# Tuning a minibinder against a VapC family toxin

The target is a bacterial VapC family toxin from a type II toxin-antitoxin system.

Target sequence: MRLLLDTHVYLWVRADSDRLPLRFREAIADPRNMKFISSLSTAEIAVKRAVGKLDFDGPMHRPLVELGFDELSFSHEHARVLDSLPLKHRDPFDRMLIAQAIAEGLTLVTVDAKFSQYDVSLLPSV

Starting binder: MKNYSPRRQRQIRRARKVRRAAARTLLDLSERSADTGTATLAQIKRGVAVVVATERRLEELLA

The predicted pose of the binder on its target:
Amino acid sequence: MRLLLDTHVYLWVRADSDRLPLRFREAIADPRNMKFISSLSTAEIAVKRAVGKLDFDGPMHRPLVELGFDELSFSHEHARVLDSLPLKHRDPFDRMLIAQAIAEGLTLVTVDAKFSQYDVSLLPSV
Amino acid sequence: MKNYSPRRQRQIRRARKVRRAAARTLLDLSERSADTGTATLAQIKRGVAVVVATERRLEELLA
């Protein structure tokens, strides 16, 4: 599988949190799976830190490499897919992440049930 | 980590200020981006790229 983690799941991986569902932990740990994190998640973490909503003070870039993640930049092709998505009451970061997953053929790893409203591949949490 | 030269310390303080400003700009864009205007999407894409660059710059200075 080619996995794209949302920001919350990535933070749970970084913290080795027991809130990470076992199925997600197993899929992320499987060396047969490719693992991606979006530059949108890096930006979201930086924004939340800047406004005091996240007390995460770790480096962003080095741990990506050490944990075997590839960083996925937002491209022109992703923007075209985003333009075709249904207008929903969604965070723009979420809509851009969905567009990346569709454009690149990735499976989203998220616990947010709202993503099931889109035609996007989701990893079952249970 | 606390053995930075005075010049490096100034660079770190400036880099933190730049990151905070970039993050606030992106937050404002994301809160106002209820519309599907392509100009708004281009602004968010640019804002994301700037935030990522400021994050990487600060990591370099703190290494």
């Amino acid at each position: 599988m080619r996995l794209l983690l949302d920001t919350h799941v990535y933070l749970w991986v970084r913290a080795d949190s027991d809130r990470l569902p076992l199925r997600f932990r197993e899929a992320i740990a499987d060396p047969r799976n490719m693992k991606f994190i979006s530059s949108l998640s890096t930006a979201e973490i930086a924004v939340k830190r800047a406004v005091g909503k996240l007390d995460f003070d770790g480096p962003m870039h080095r741990p990506l490499v050490e944990l075997g993640f590839d960083e996925l930049s937002f491209s022109h092709e992703h923007a075209r897919v985003l333009d075709s998505l249904p207008l929903k009451h969604r965070d723009p970061f979420d809509r851009m992440l969905i567009a990346q997953a569709i454009a690149e053929g990735l499976t989203l790893v998220t616990v947010d049930a709202k993503f099931s409203q889109y035609d996007v591949s989701l990893l079952p949490s249970v | 980590m606390k053995n930075y030269s005075p010049r490096r310390q100034r660079q770190i303080r400036r880099a933190r200020k730049v990151r905070r400003a970039a993050a606030r700009t992106l937050l404002d864009l994301s809160e106002r981006s209820a519309d599907t205007g392509t100009a708004t999407l281009a602004q968010i894409k640019r804002g994301v790229a700037v935030v990522v660059a400021t994050e990487r710059r600060l990591e370099e200075l703190l290494a």

Every verdict on binding here is computed from structures that are themselves predicted, not measured.

## Contacts with the target's loops

The first round tests Glu59→Trp in the binder's second helix. The glutamate rests against target Pro59, Met60 and His61 and hydrogen-bonds to the backbone of the latter two. The mutation is predicted to destabilize the complex, so the starting design remains the current lead. The variant cannot be placed reliably on the target, perhaps because tryptophan cannot accept hydrogen bonds as a carboxylate does.

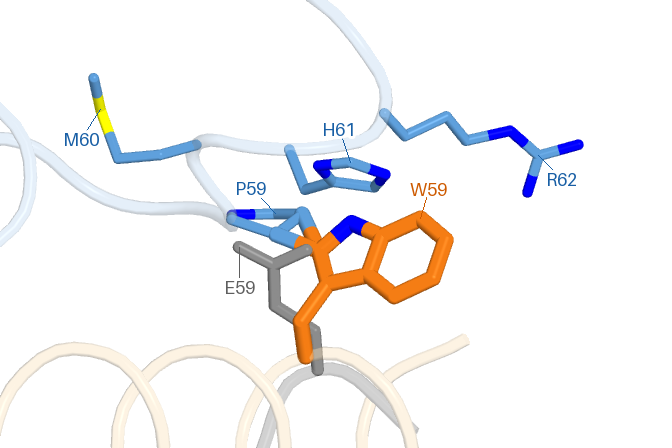
Glu59→Trp is shown near target Pro59, Met60, His61 and Arg62, with the old side chain gray, the new one orange and target residues blue. Throughout, dashed lines are the polar contacts of just the one model drawn; the description keeps to bonds found in a majority of the models.

Ser33→Tyr changes a first-helix residue that only grazes target Pro92. The predicted effect is positive, and the mutation is kept. Tyrosine lies against Pro92 and hydrogen-bonds to target Arg95, suggesting that a neutral polar group with more reach than serine suits this spot.

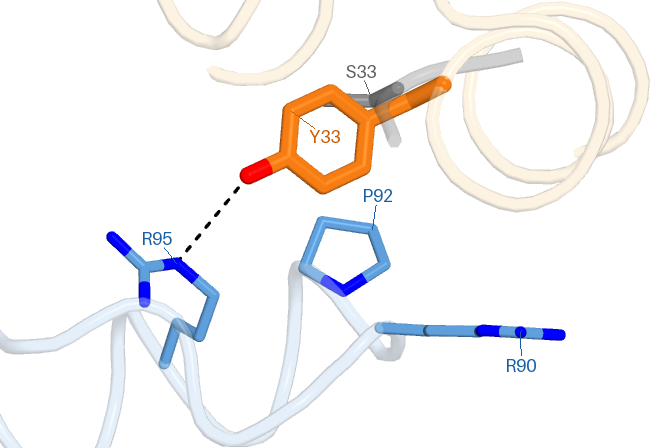
Ser33→Tyr is shown with target Arg90, Pro92 and Arg95.

Arg24→Leu/Ala34→Arg alters two first-helix positions: Arg24 hydrogen-bonds to the backbone of target Ala50, and Ala34 touches target Arg90. The pair is expected to enhance affinity, and both join the current lead. Leu24 now makes a nonpolar contact with Ala50, while Arg34 stays against Arg90. Leucine may suit alanine's methyl group better, but this round cannot divide the credit.

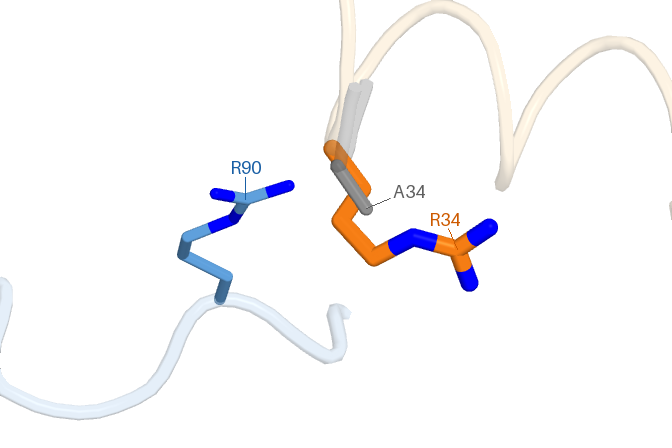
Ala34→Arg is shown with target Arg90.

Leu62→Arg, at the end of the second helix, replaces a residue with no lasting target contact. It is predicted to stabilize the complex and is carried forward. The arginine forms a salt bridge with target Asp57 and a hydrogen bond to its backbone, so its length and charge probably let it engage a loop that leucine could not.

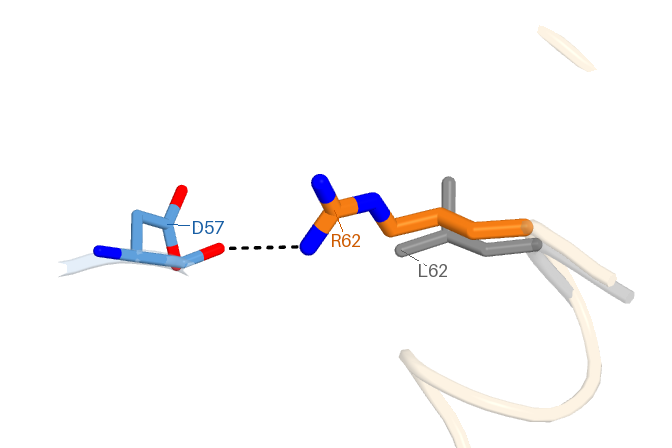
Leu62→Arg is shown with target Asp57.

## The target helix from Ser39 to Val51 and its surroundings

Leu26→Ile/Glu55→Asn changes both binder helices. Leu26 sits against target Val47 and Phe93, while Glu55 touches target Thr42 and Met60 and pairs with Arg49. The predicted effect is strongly negative, and neither mutation is kept. Ile26 retains both partners, but Asn55 retains only Met60. Binder Arg19 also loses target Arg49 and Asp57, and binder Val52 loses Thr42, although binder Val51 gains target Ala46. The missing salt bridges are a plausible cause, but isoleucine may contribute too.

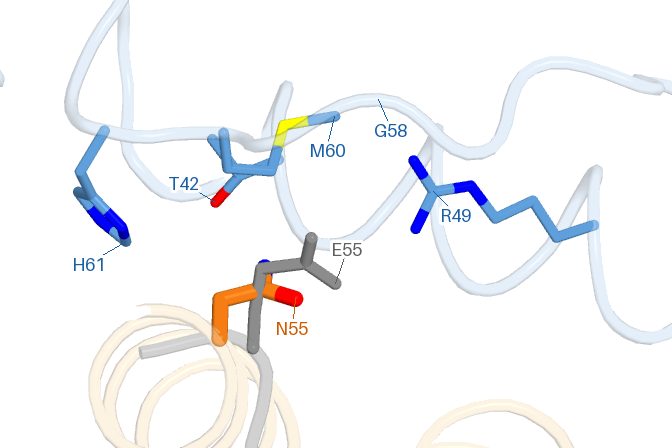
Glu55→Asn is shown with target Thr42, Arg49 and Met60.

Lys45→Ala shortens a second-helix side chain that leans on target Phe74. The mutation is predicted to be harmless but brings no clear gain, so Lys45 stays. Alanine still touches Phe74, suggesting that lysine's charged tip adds little.

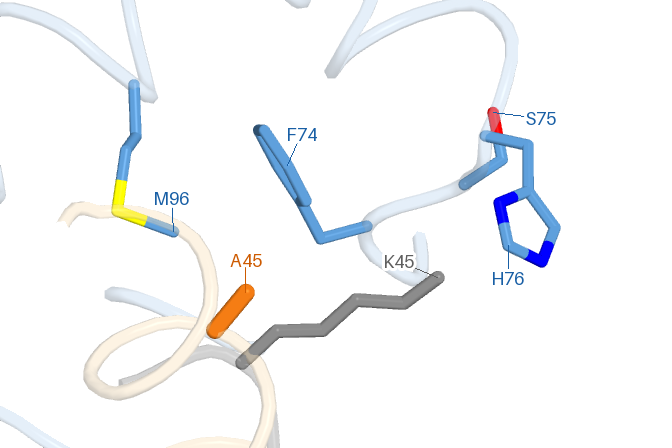
Lys45→Ala is shown with target Phe74, Ser75, His76 and Met96.

The next round tries Arg34→Leu/Val48→Ala. Arg34 contacts target Arg90, and Val48, in the second helix, nestles among target Ser39, Leu40 and Ala43. Together the mutations are expected to reduce affinity sharply, and both are dropped. No dependable bound arrangement emerges. Trimming valine could leave a central cavity, though its effect cannot be separated from the change at position 34.

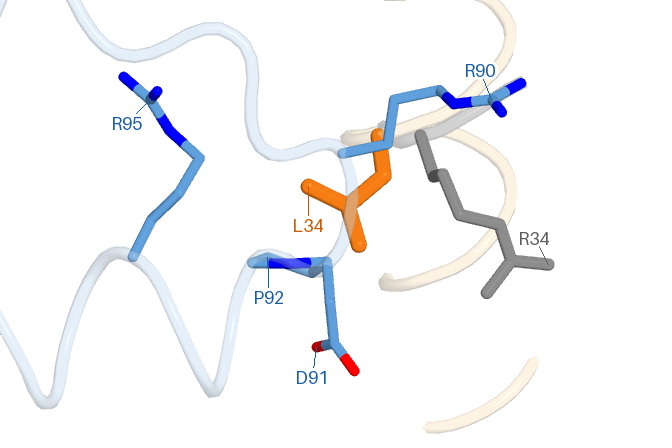
Arg34→Leu, overlaid on the earlier design's pose, is shown with target Arg90, Asp91, Pro92 and Arg95.

Arg19→Lys preserves the charge of a first-helix residue that forms a salt bridge with target Asp57 and lies against the similarly charged target Arg49. The swap is predicted to be harmful, so arginine remains. Lysine stays near Arg49's charge but loses both contacts, and binder Arg62 loses its hydrogen bond to the Asp57 backbone. The repulsion seems to persist without the interactions that offset it.

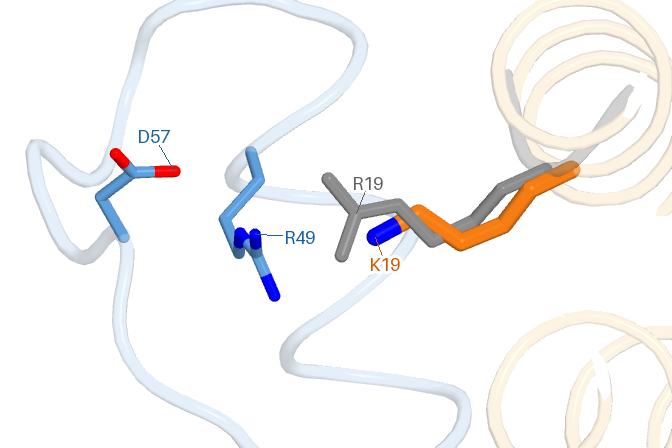
Arg19→Lys is shown with target Arg49 and Asp57.

Leu24→Ala cuts back the side chain covering target Ala50. This is predicted to destabilize the complex severely, and the current lead keeps leucine. Alanine makes no consistent target contact, and the hydrogen bond from binder Tyr33 to target Arg95, regained in this model, does not compensate. Position 24 apparently needs enough length to reach the target.

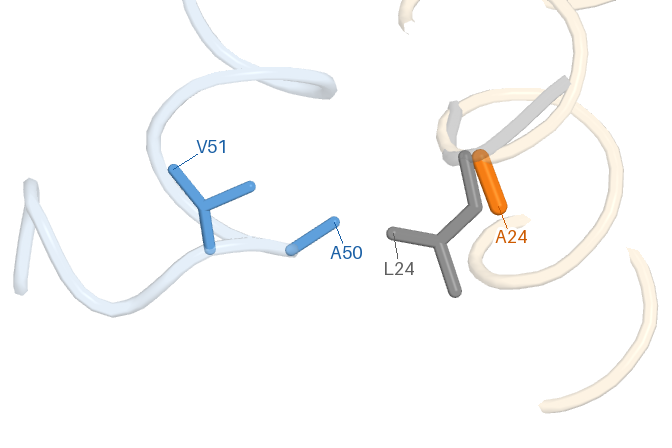
Leu24→Ala is shown with target Ala50 and Val51.

One helical turn along, Leu27→Val alters a residue resting on target Val47. The predicted effect is negative, and Leu27 is retained. Valine still meets Val47, but binder Ala23 no longer does. The shorter side chain, branched close to the backbone, may shift how the helices fit together.

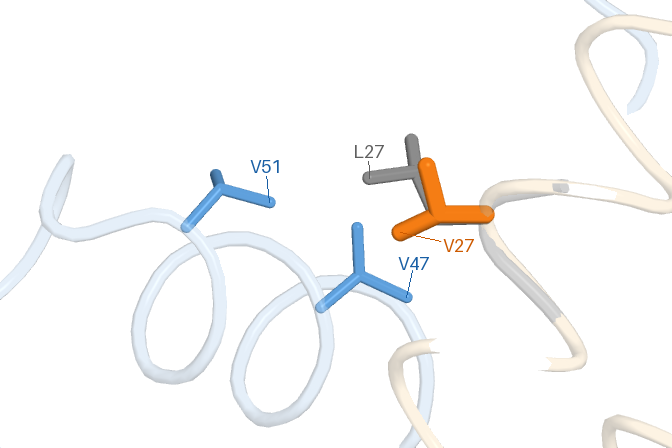
Leu27→Val is shown with target Val47 and Val51.

## The interface rim and its polar contacts

Leu58→Val changes a second-helix residue that has no persistent contact with the target. The mutation is predicted to be helpful and enters the current lead. Valine has no such contact either, so the contacts leave this gain unexplained.

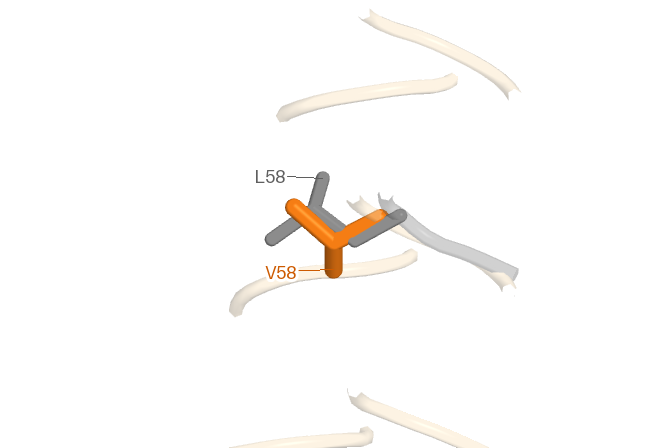
Leu58→Val is shown, with no target residue near enough to draw.

Arg20→Tyr/Tyr33→Phe returns to the first helix. Arg20 touches target Ala50 and hydrogen-bonds to its backbone, while Tyr33 meets target Pro92 and hydrogen-bonds to Arg95. The pair is expected to reduce affinity and is set aside. The new rings keep contact with Ala50 and Pro92, but both hydrogen bonds vanish. Binder Arg19 and Leu24 also lose their packing with target Arg49 and Ala50, respectively, while binder Arg56 gains target His61. Either mutation could be responsible.

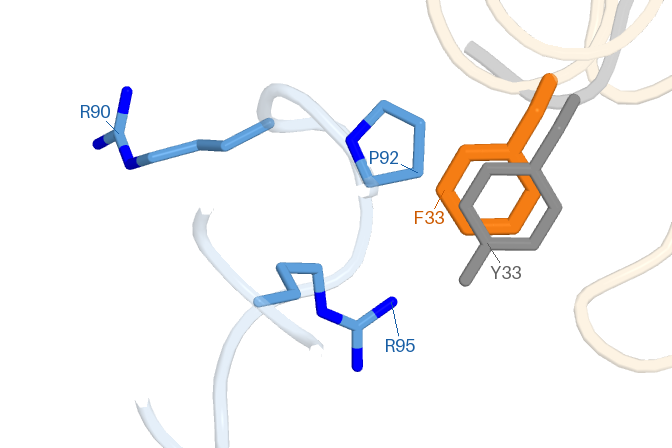
Tyr33→Phe is shown with target Arg90, Pro92 and Arg95.

Glu55→Leu replaces the second-helix carboxylate that pairs with target Arg49, touches target Thr42 and Met60, and lies near the negative target Asp57. It is predicted to be very harmful, so Glu55 stays. Leucine keeps Thr42 and Met60 and adds target Ala46, but cannot form the salt bridge. Binder Arg19, Ile44 and Val52 also lose packing with target Arg49, Met96 and Thr42, respectively. Taken with the asparagine variant, this suggests that the negative charge matters more than extra nonpolar contact.

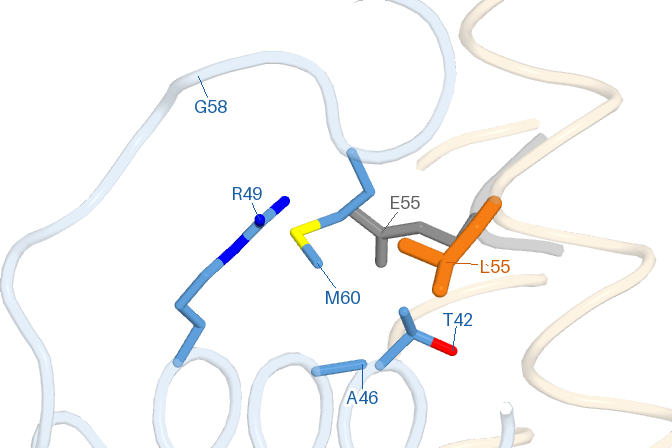
Glu55→Leu is shown with target Thr42, Ala46, Arg49 and Met60.

Glu59→Tyr revisits the glutamate that, in the current lead, touches target Pro59 and His61 and hydrogen-bonds to the backbone of target Met60, His61 and Arg62. The predicted effect is large and negative, and glutamate is retained. Tyrosine lies against target Pro59, His61 and Arg62 without those hydrogen bonds. As with tryptophan, aromatic bulk seems a poor substitute for a carboxylate that can accept bonds from backbone amides.

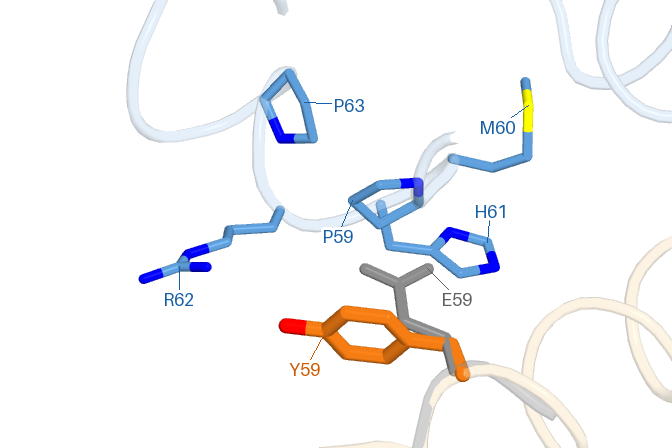
Glu59→Tyr is shown with target Pro59 through Pro63.

Tyr33→Asn exchanges the ring that contacts target Pro92 and Arg95 for a small amide. Predicted affinity is essentially unchanged, and the current lead keeps tyrosine. Asparagine only brushes Pro92 and lacks the Arg95 bond, but binder Leu26 and Arg56 pick up target Ala43 and His61, respectively. Those gains may compensate, so the ring appears dispensable.

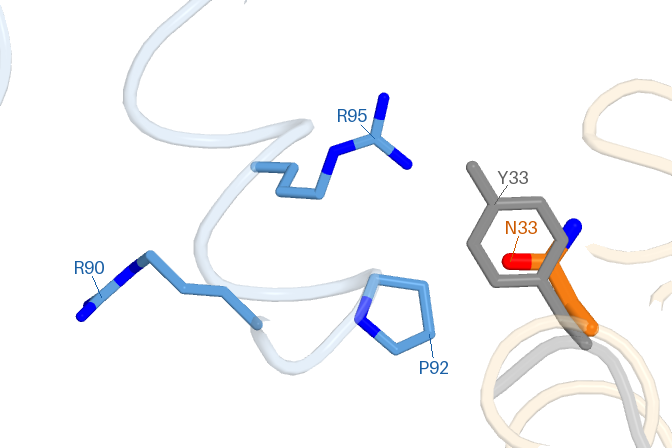
Tyr33→Asn is shown with target Arg90, Pro92 and Arg95.

Tyr33→Glu puts a negative charge in place of the same ring beside target Pro92 and Arg95. It is predicted to destabilize the complex and is not adopted. Glutamate forms a salt bridge with Arg95 but leaves Pro92. The ion pair may not repay the lost packing and the cost of stripping water from a carboxylate.

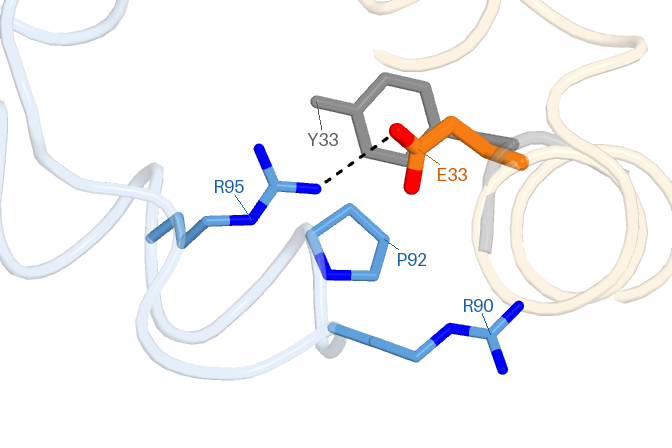
Tyr33→Glu is shown with target Arg90, Pro92 and Arg95.

## The whole interface

The best design carries Arg24→Leu/Ser33→Tyr/Ala34→Arg/Leu58→Val/Leu62→Arg. It is predicted to form a far more stable complex than the starting binder, and its interface is modelled with confidence.

Final binder: MKNYSPRRQRQIRRARKVRRAAALTLLDLSERYRDTGTATLAQIKRGVAVVVATERRVEELRA

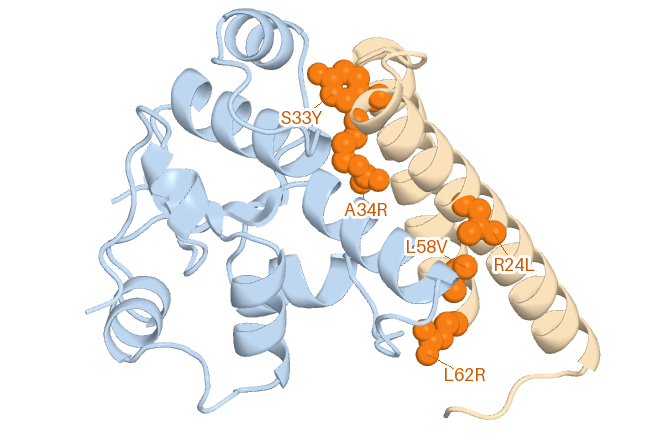
The final complex is shown with the target pale blue, the binder pale orange and side chains that differ from the start as orange spheres.

The predictions favor a nonpolar binder face along the target helix bearing Ala43, Val47 and Ala50. Leucine is preferred over the shorter side chains tried at binder positions 24 and 27. Binder Leu26 and Val48 belong to this face too, though neither is tested alone.

Around that face, the predictions favor specific charged residues on the binder: Glu55 for target Arg49, Glu59 for the backbone of target Met60 through Arg62, and arginines at 19 and 62 for target Asp57. Binder position 33 does best with neutral, polar tyrosine or asparagine, position 45 tolerates alanine, and position 58 prefers valine to leucine for no visible reason. The changes to avoid are shortening those first-helix leucines, trading Glu55 or Glu59 for nonpolar or aromatic bulk, and placing lysine at 19 or glutamate at 33.